Designing a minibinder against a Xenorhabdus bovienii prophage integrase

The target, the putative integrase of prophage CP-933C (possibly a single domain of it): MAAELNKLSDKKLKALHGKERNVIEFFADGAGLSAKASKVGGISWVFTYRLDGKKLNRLTIGRYPDMPLKQARETRDKCRNWLSSGKDPKLQFNLAMQESLKPVTVKDSIEYWVMYSIR

The starting 63-residue minibinder: DEEIKKLAEEGLDEVEKEGIKKPIFIMQRALNFAQEKYGIEDDEEQDDFMDAFYDLRKKRKKQ

Predicted starting complex, target first:
Amino acid sequence: MAAELNKLSDKKLKALHGKERNVIEFFADGAGLSAKASKVGGISWVFTYRLDGKKLNRLTIGRYPDMPLKQARETRDKCRNWLSSGKDPKLQFNLAMQESLKPVTVKDSIEYWVMYSIR
Amino acid sequence: DEEIKKLAEEGLDEVEKEGIKKPIFIMQRALNFAQEKYGIEDDEEQDDFMDAFYDLRKKRKKQ
């Protein structure tokens, strides 16, 4: 019920990264963020959420160690802010992506991601 | 397996051609490419694609 927050650590992620396993395994950090460990030990950041309390949605938001734990948490928090505003994080990411690929200006999309990535 | 590696190469070529530099943007473009081009939605297929994509990207950065 009450979310256990910030359950992952850099030490745990280092132990998971590159470690082979028989099945894909999810390690929760809290508030919808999980580290998904692939069979060969790749680590992907996954945000799980519900729209209107119904269907469970899953969005991959980054990859360890390219995206470190702190940034994964910041991205999760951003997704939760979108949800609290009634916005679907999957659509918000897709919109930003499409605007950067073929926008009226390419610069707007780059500055958008710099703001999200740096902060 | 061989197809996933080919797909990952195509996705990486697309990302590099577009000049995308930011890590989150690179990842999102690659996933979008896999889903749009080949309908990859299954967890195992996504993991195989991402593992191959980032392995290839890592190799190219060393060169």

The site spanned two kinds of surface. The binder's second helix lay against target strand residues Thr60 to Gly62 and a hydrophobic helical patch around Phe93 and Met97. Its third helix faced the target's basic Lys36, Lys39, Arg58 and Arg63. All structures and outcomes here were predicted by computation, and none was measured.

Step 1. Compared with the starting design, p.Gln35Glu was predicted to preserve affinity. Binder Gln35, on the second helix, had no stable contact to lose. The variant could not be placed reliably, so the tie said little about the added charge, and I would not read much into it. The starting design stayed.

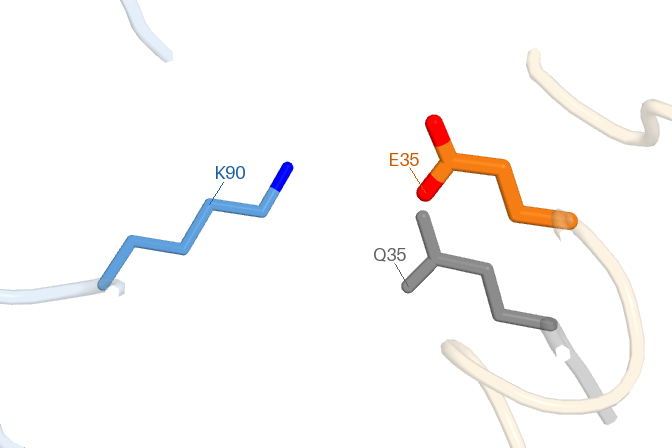
The p.Gln35Glu replacement near target Lys90, with the old side chain gray, the new one orange and target residues blue, as in all close-ups. Here and below, any dashes link polar atoms that lie close in one sampled model; the discussion ignores those that don't recur across predictions.

Step 2. Modelled binding after p.Glu18Tyr and p.Tyr54Arg was worse than that of the starting design. Binder Glu18 had only grazed target Leu101, while Tyr54 had rested on target Arg63. No dependable pose emerged. An arginine facing an arginine might repel, but neither replacement was tested alone.

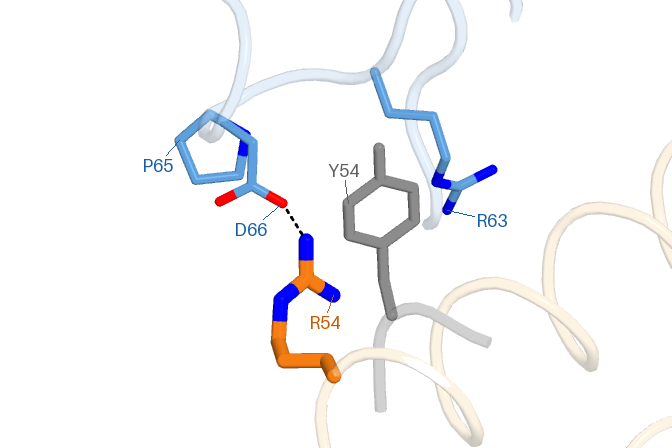
The p.Tyr54Arg replacement beside target Arg63, Pro65 and Asp66.

Step 3. Together, p.Pro23Arg, p.Met27Thr and p.Gln35Asp yielded a binder predicted to grip less firmly. Binder Pro23 had brushed target Asp66, and Met27 had covered target Thr60, Ile61 and Gly62. All the replacements fell in the second helix, where threonine and aspartate are poor helix formers, but the pose was too uncertain to establish a cause.

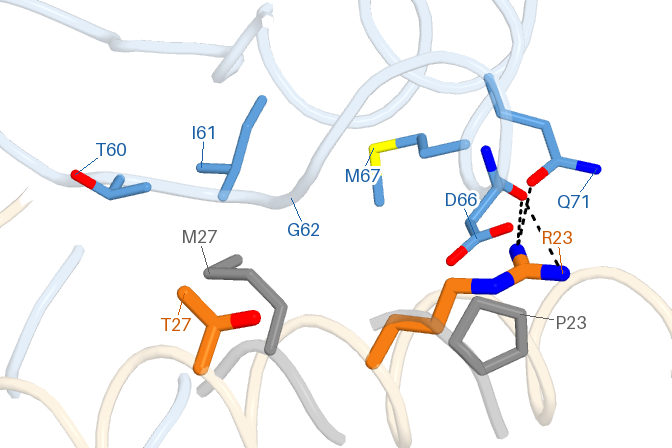
The p.Met27Thr and p.Pro23Arg replacements with target Thr60 to Gly62, Asp66 and Met67.

Step 4. On its own, p.Met27Ser came out as affinity-neutral in the prediction. The serine still met target Gly62 but no longer reached Thr60 or Ile61. The methionine's broader coverage apparently mattered little at this stage, though it was retained.

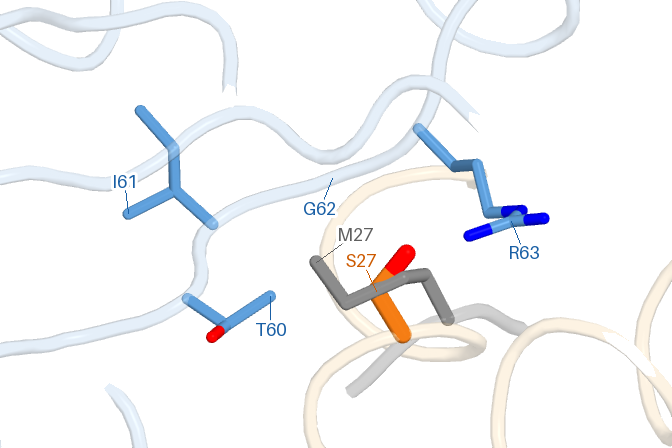
The p.Met27Ser replacement over target Thr60 to Arg63.

Step 5. As I read the prediction, p.Asp47Arg was a loss for binding. Binder Asp47, on the third helix, had lain against target Ser38 and formed a salt bridge with Lys36. The variant had no trustworthy pose, but a long cation beside that lysine would plausibly be repelled.

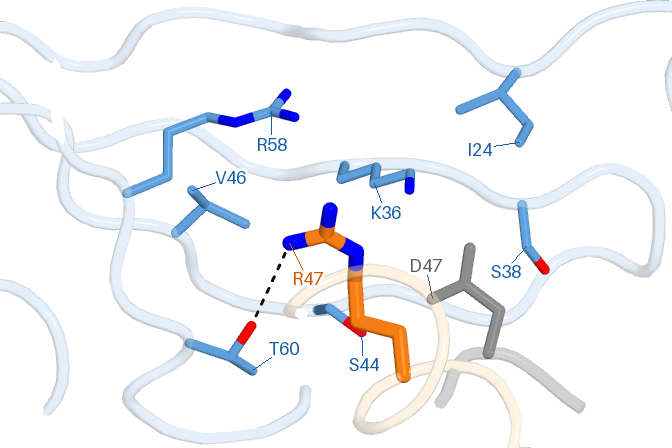
The p.Asp47Arg replacement near target Lys36, Ser38 and Arg58.

Step 6. The replacement p.Gly11Ala was predicted to leave affinity about unchanged. Binder Gly11 sat in the first helix without lasting target contact. Alanine generally stabilizes helices, but no benefit showed, and the variant's placement was uncertain. The starting design remained the best so far.

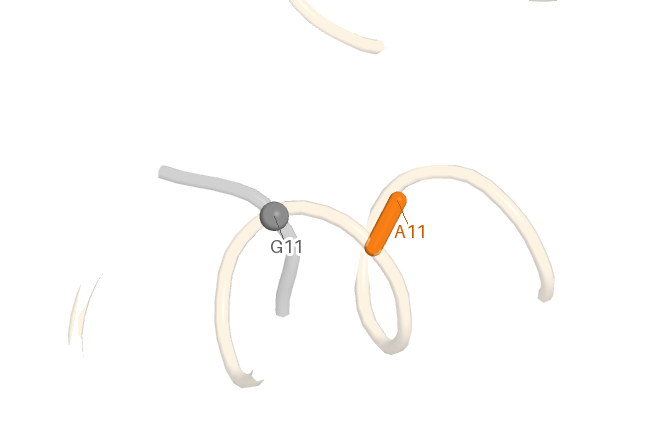
The p.Gly11Ala replacement, with no target residue close enough to draw.

Step 7. Predicted binding after p.Glu18Leu and p.Ile24Val was better than that of the starting design. Binder Leu18 made no persistent contact. The shorter Val24 kept target Phe93 and exchanged Met67 for Ile61, while binder Pro23 took up Met67. Binder Asp43 lost its salt bridge to target Lys36. The second helix may have seated more snugly, although the credit could not be divided. Both replacements were carried forward.

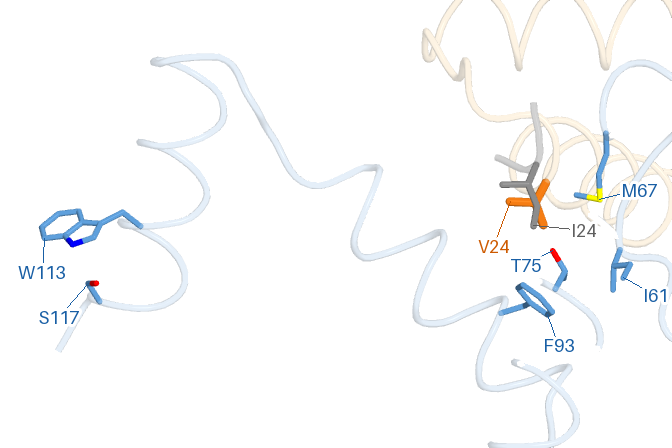
The p.Ile24Val replacement among target Ile61, Met67 and Phe93.

Step 8. Combining p.Gln28Met and p.Arg57Tyr yielded a binder expected to hold less firmly than the best design so far. Binder Met28 traded a hydrogen bond to the target Thr60 backbone for packing against Leu59 and Phe93. Tyr57 merely skimmed target Asp66, where arginine had made a salt bridge. Binder Pro23 and Val24 also left target Met67 and Phe93, respectively. Either the lost charge pair or the shifted packing could have been responsible.

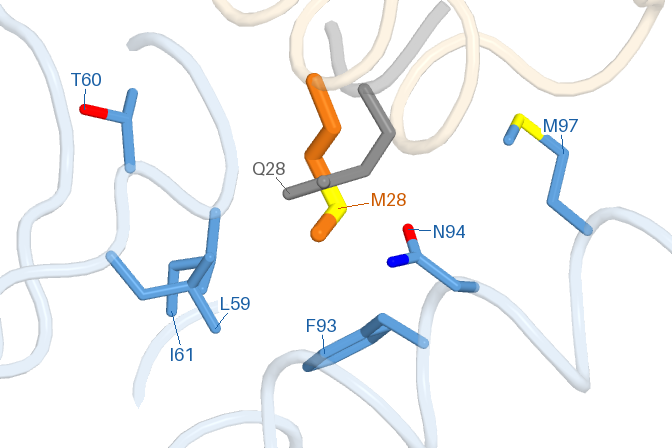
The p.Gln28Met replacement beside target Leu59, Thr60 and Phe93.

Step 9. The combination of p.Ile20Pro, p.Met27Ser and p.Asp43Glu was computed to be affinity-reducing. Binder Ile20 had touched target Leu101 from a loop, and Asp43 had paired with target Arg58. The new complex was not reliably modelled. Since Ser27 had been tolerated earlier, I suspected the loop-stiffening proline or the longer acid, without being able to separate them.

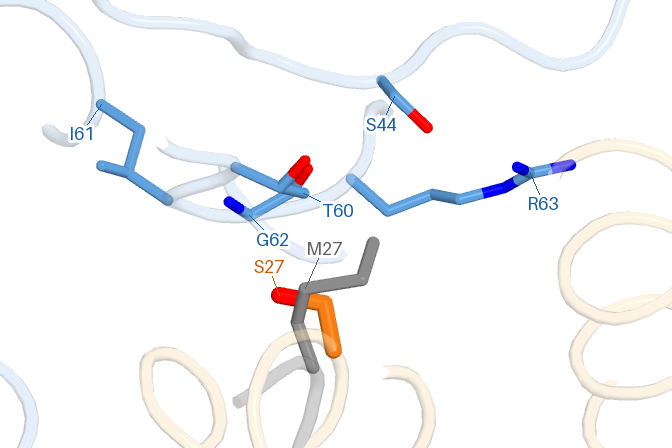
The p.Met27Ser replacement near target Ser44 and Thr60 to Arg63.

Step 10. To my eye, p.Glu41Lys was a predicted gain for binding. Neither side chain at this binder loop position held a steady target contact, but binder Gln46 acquired a hydrogen bond to target Thr60. Reversing a charge in such an acidic stretch may have settled the start of the third helix, an indirect effect at most. Lys41 was kept.

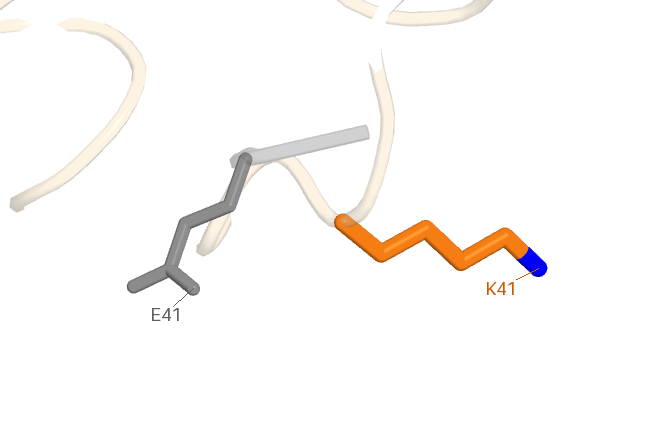
The p.Glu41Lys replacement, with the old binder laid onto the new pose and no target residue close enough to draw.

Step 11. Against the best design so far, p.Ile20Leu with p.Asp47Ala was predicted to preserve affinity. Binder Leu20 reached target Met97 as well as Leu101. Ala47 kept target Ser38 but gave up the Lys36 salt bridge, while binder Asp43 moved against that lysine and Gln46 lost its hydrogen bond. Gains and losses may have cancelled, so the bridge looked dispensable in this setting. Neither replacement was adopted.

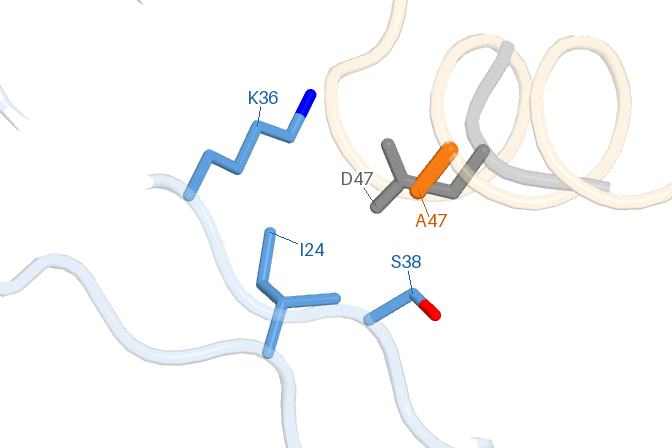
The p.Asp47Ala replacement facing target Ile24, Lys36 and Ser38.

Step 12. Computed binding after p.Met50Tyr was far worse than that of the best design so far. Binder Met50, on the third helix, had lightly touched target Ser44, Thr60 and Arg63. The tyrosine pressed on Thr60, while binder Leu31 and Gln46 lost that residue and Met27 lost target Ile61. I inferred that the ring was too bulky and displaced its neighbours.

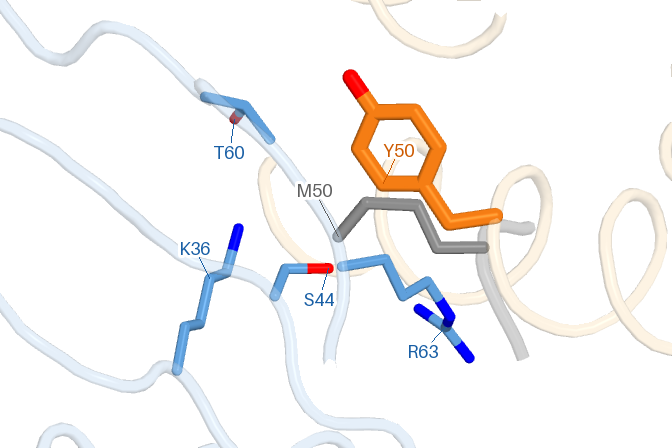
The p.Met50Tyr replacement among target Lys36, Ser44, Thr60 and Arg63.

Step 13. Introducing p.Gln46Ile, p.Asp47Pro and p.Asp51Glu yielded a binder predicted to grip far less firmly, with no credible pose. Binder Gln46 had bonded to target Thr60, Asp47 to Lys36, and Asp51 to Ser38 and Arg63. That polar network was altered all at once, and a proline could also have distorted the third helix.

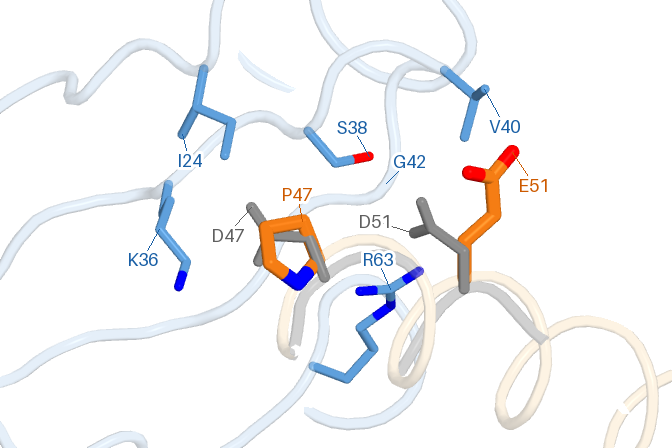
The p.Asp47Pro and p.Asp51Glu replacements, laid onto the earlier design's pose, near target Lys36, Ser38, Val40 and Arg63.

Step 14. In the prediction, p.Met50Leu was strongly affinity-enhancing. Like methionine, leucine only brushed target Ser44, Thr60 and Arg63, and binder Gln46 switched its hydrogen bond from target Thr60 to Lys36. These contacts hardly explained so large a gain. Perhaps a compact, less flexible side chain steadied the helices without the crowding of tyrosine. Leu50 was carried forward.

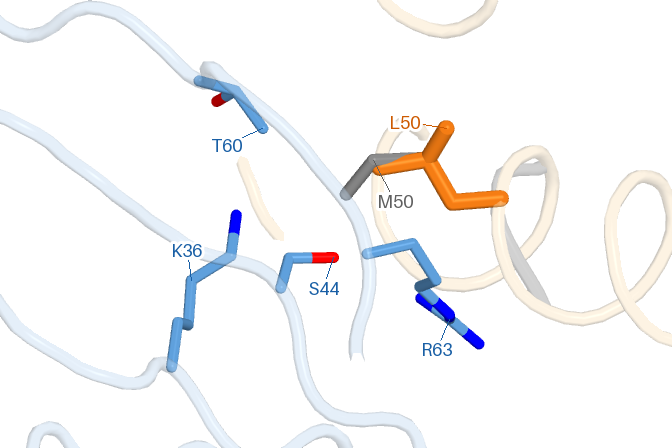
The p.Met50Leu replacement among target Lys36, Ser44, Thr60 and Arg63.

Step 15. I read p.Phe25Val, p.Leu50Asp and p.Tyr54His as a large loss for predicted binding. Binder Phe25 had covered target Ala96 and Met97, and Tyr54 had lain against target Arg63 and Asp66. The variant could not be positioned with confidence. Shrinking both aromatics and putting a charge at position 50 were each plausible causes.

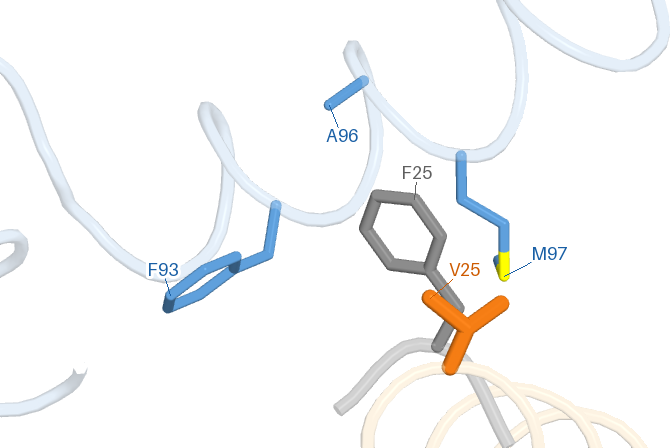
The p.Phe25Val replacement, laid onto the earlier design's pose, beside target Phe93, Ala96 and Met97.

Step 16. Together, p.Asp1Ser, p.Lys22Glu and p.Gln28Ile were predicted to enhance affinity. Binder Ser1 made no sustained contact, and Glu22 just reached target Gln71. Ile28 gave up the hydrogen bond to the target Thr60 backbone and nestled against Phe93 and Met97, while binder Arg29 also gained Met97. Better hydrophobic coverage was an attractive explanation, but Ile28 was never isolated. All three were kept.

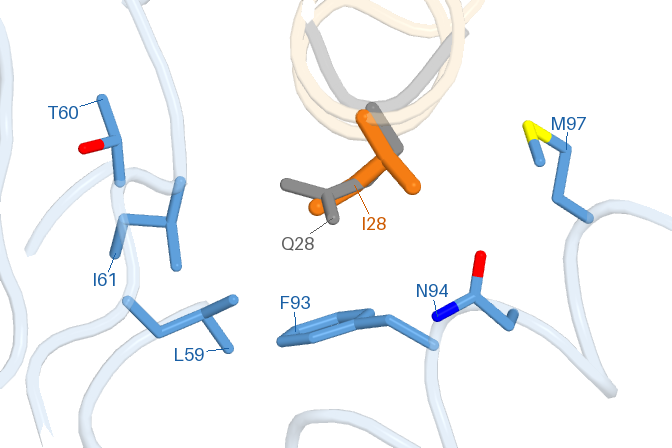
The p.Gln28Ile replacement beside target Thr60, Phe93 and Met97.

Step 17. Modelled binding after p.Ile28Leu, p.Arg29Val and p.Tyr54Asp was far worse than that of the best design so far. Binder Leu28 retained target Phe93 and Met97, and Val29 kept Met97 while adding Tyr116. Asp54 formed a salt bridge with target Arg63 but lost Asp66. Binder Met27 came off target Thr60, and Asn32 lost its hydrogen bond to target Asn94. The new contacts evidently did not compensate, though no single replacement could be blamed.

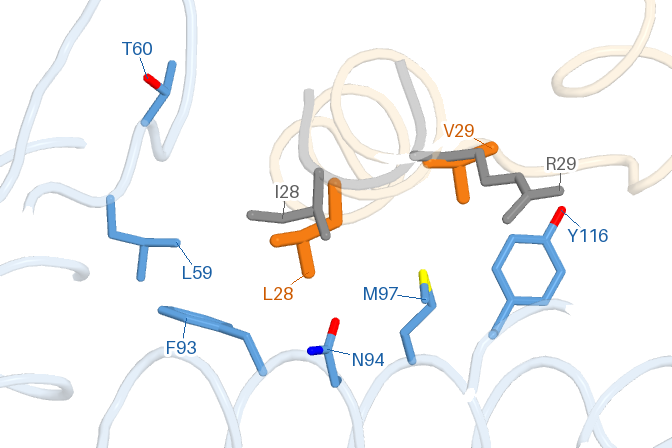
The p.Ile28Leu and p.Arg29Val replacements near target Phe93, Asn94, Met97 and Tyr116.

Step 18. The pair p.Pro23Leu and p.Arg57His yielded a binder expected to grip far less firmly. Binder Pro23 had rested on target Met67, and Arg57 had paired with target Asp66. No reliable pose was found. Histidine is shorter and mostly uncharged, so it probably could not sustain that bridge, and losing proline may have loosened the start of the second helix.

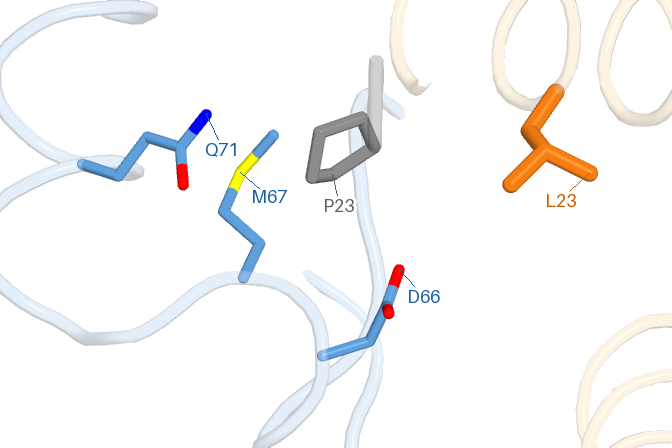
The p.Pro23Leu replacement, laid onto the earlier design's pose, near target Asp66, Met67 and Gln71.

The best design overall came from step 16. It carried p.Asp1Ser, p.Glu18Leu, p.Lys22Glu, p.Ile24Val, p.Gln28Ile, p.Glu41Lys and p.Met50Leu, and was predicted to bind far better than the start, with a confidently modelled interface.

Its sequence: SEEIKKLAEEGLDEVEKLGIKEPVFIMIRALNFAQEKYGIKDDEEQDDFLDAFYDLRKKRKKQ

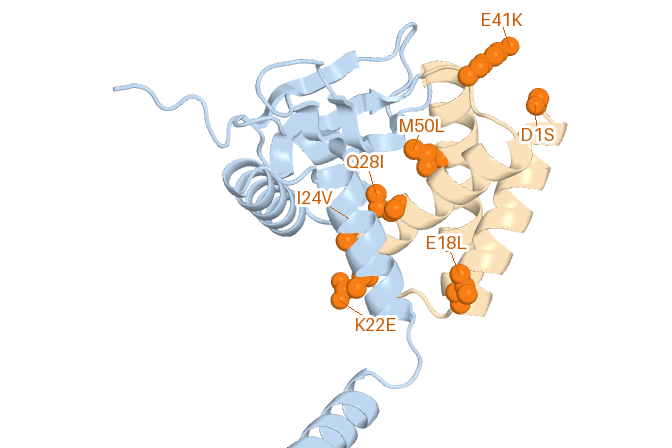
The final complex, with the target pale blue, the binder pale orange and side chains differing from the start shown as orange spheres.

For this target, the predictions favored a hydrophobic second helix beside a largely acidic third. Binder Pro23, Val24, Phe25 and Ile28 covered target Met67, Ile61, Phe93 and Met97, with Ile20 on Leu101 and Met27 and Leu31 on Thr60. On the polar side, binder Asp43, Glu44, Asp47 and Asp51 paired with target Arg58, Lys39, Lys36 and Arg63, respectively, while binder Tyr54 and Arg57 met target Asp66. The clearest single preferences were leucine at binder position 50 and, away from direct contact, lysine at 41.

The predictions argued against tyrosine at binder position 50 and arginine at 47. Every variant that replaced binder Pro23, Tyr54 or Arg57, or introduced a proline, also fared worse, though always alongside other replacements, so those cautions were less certain.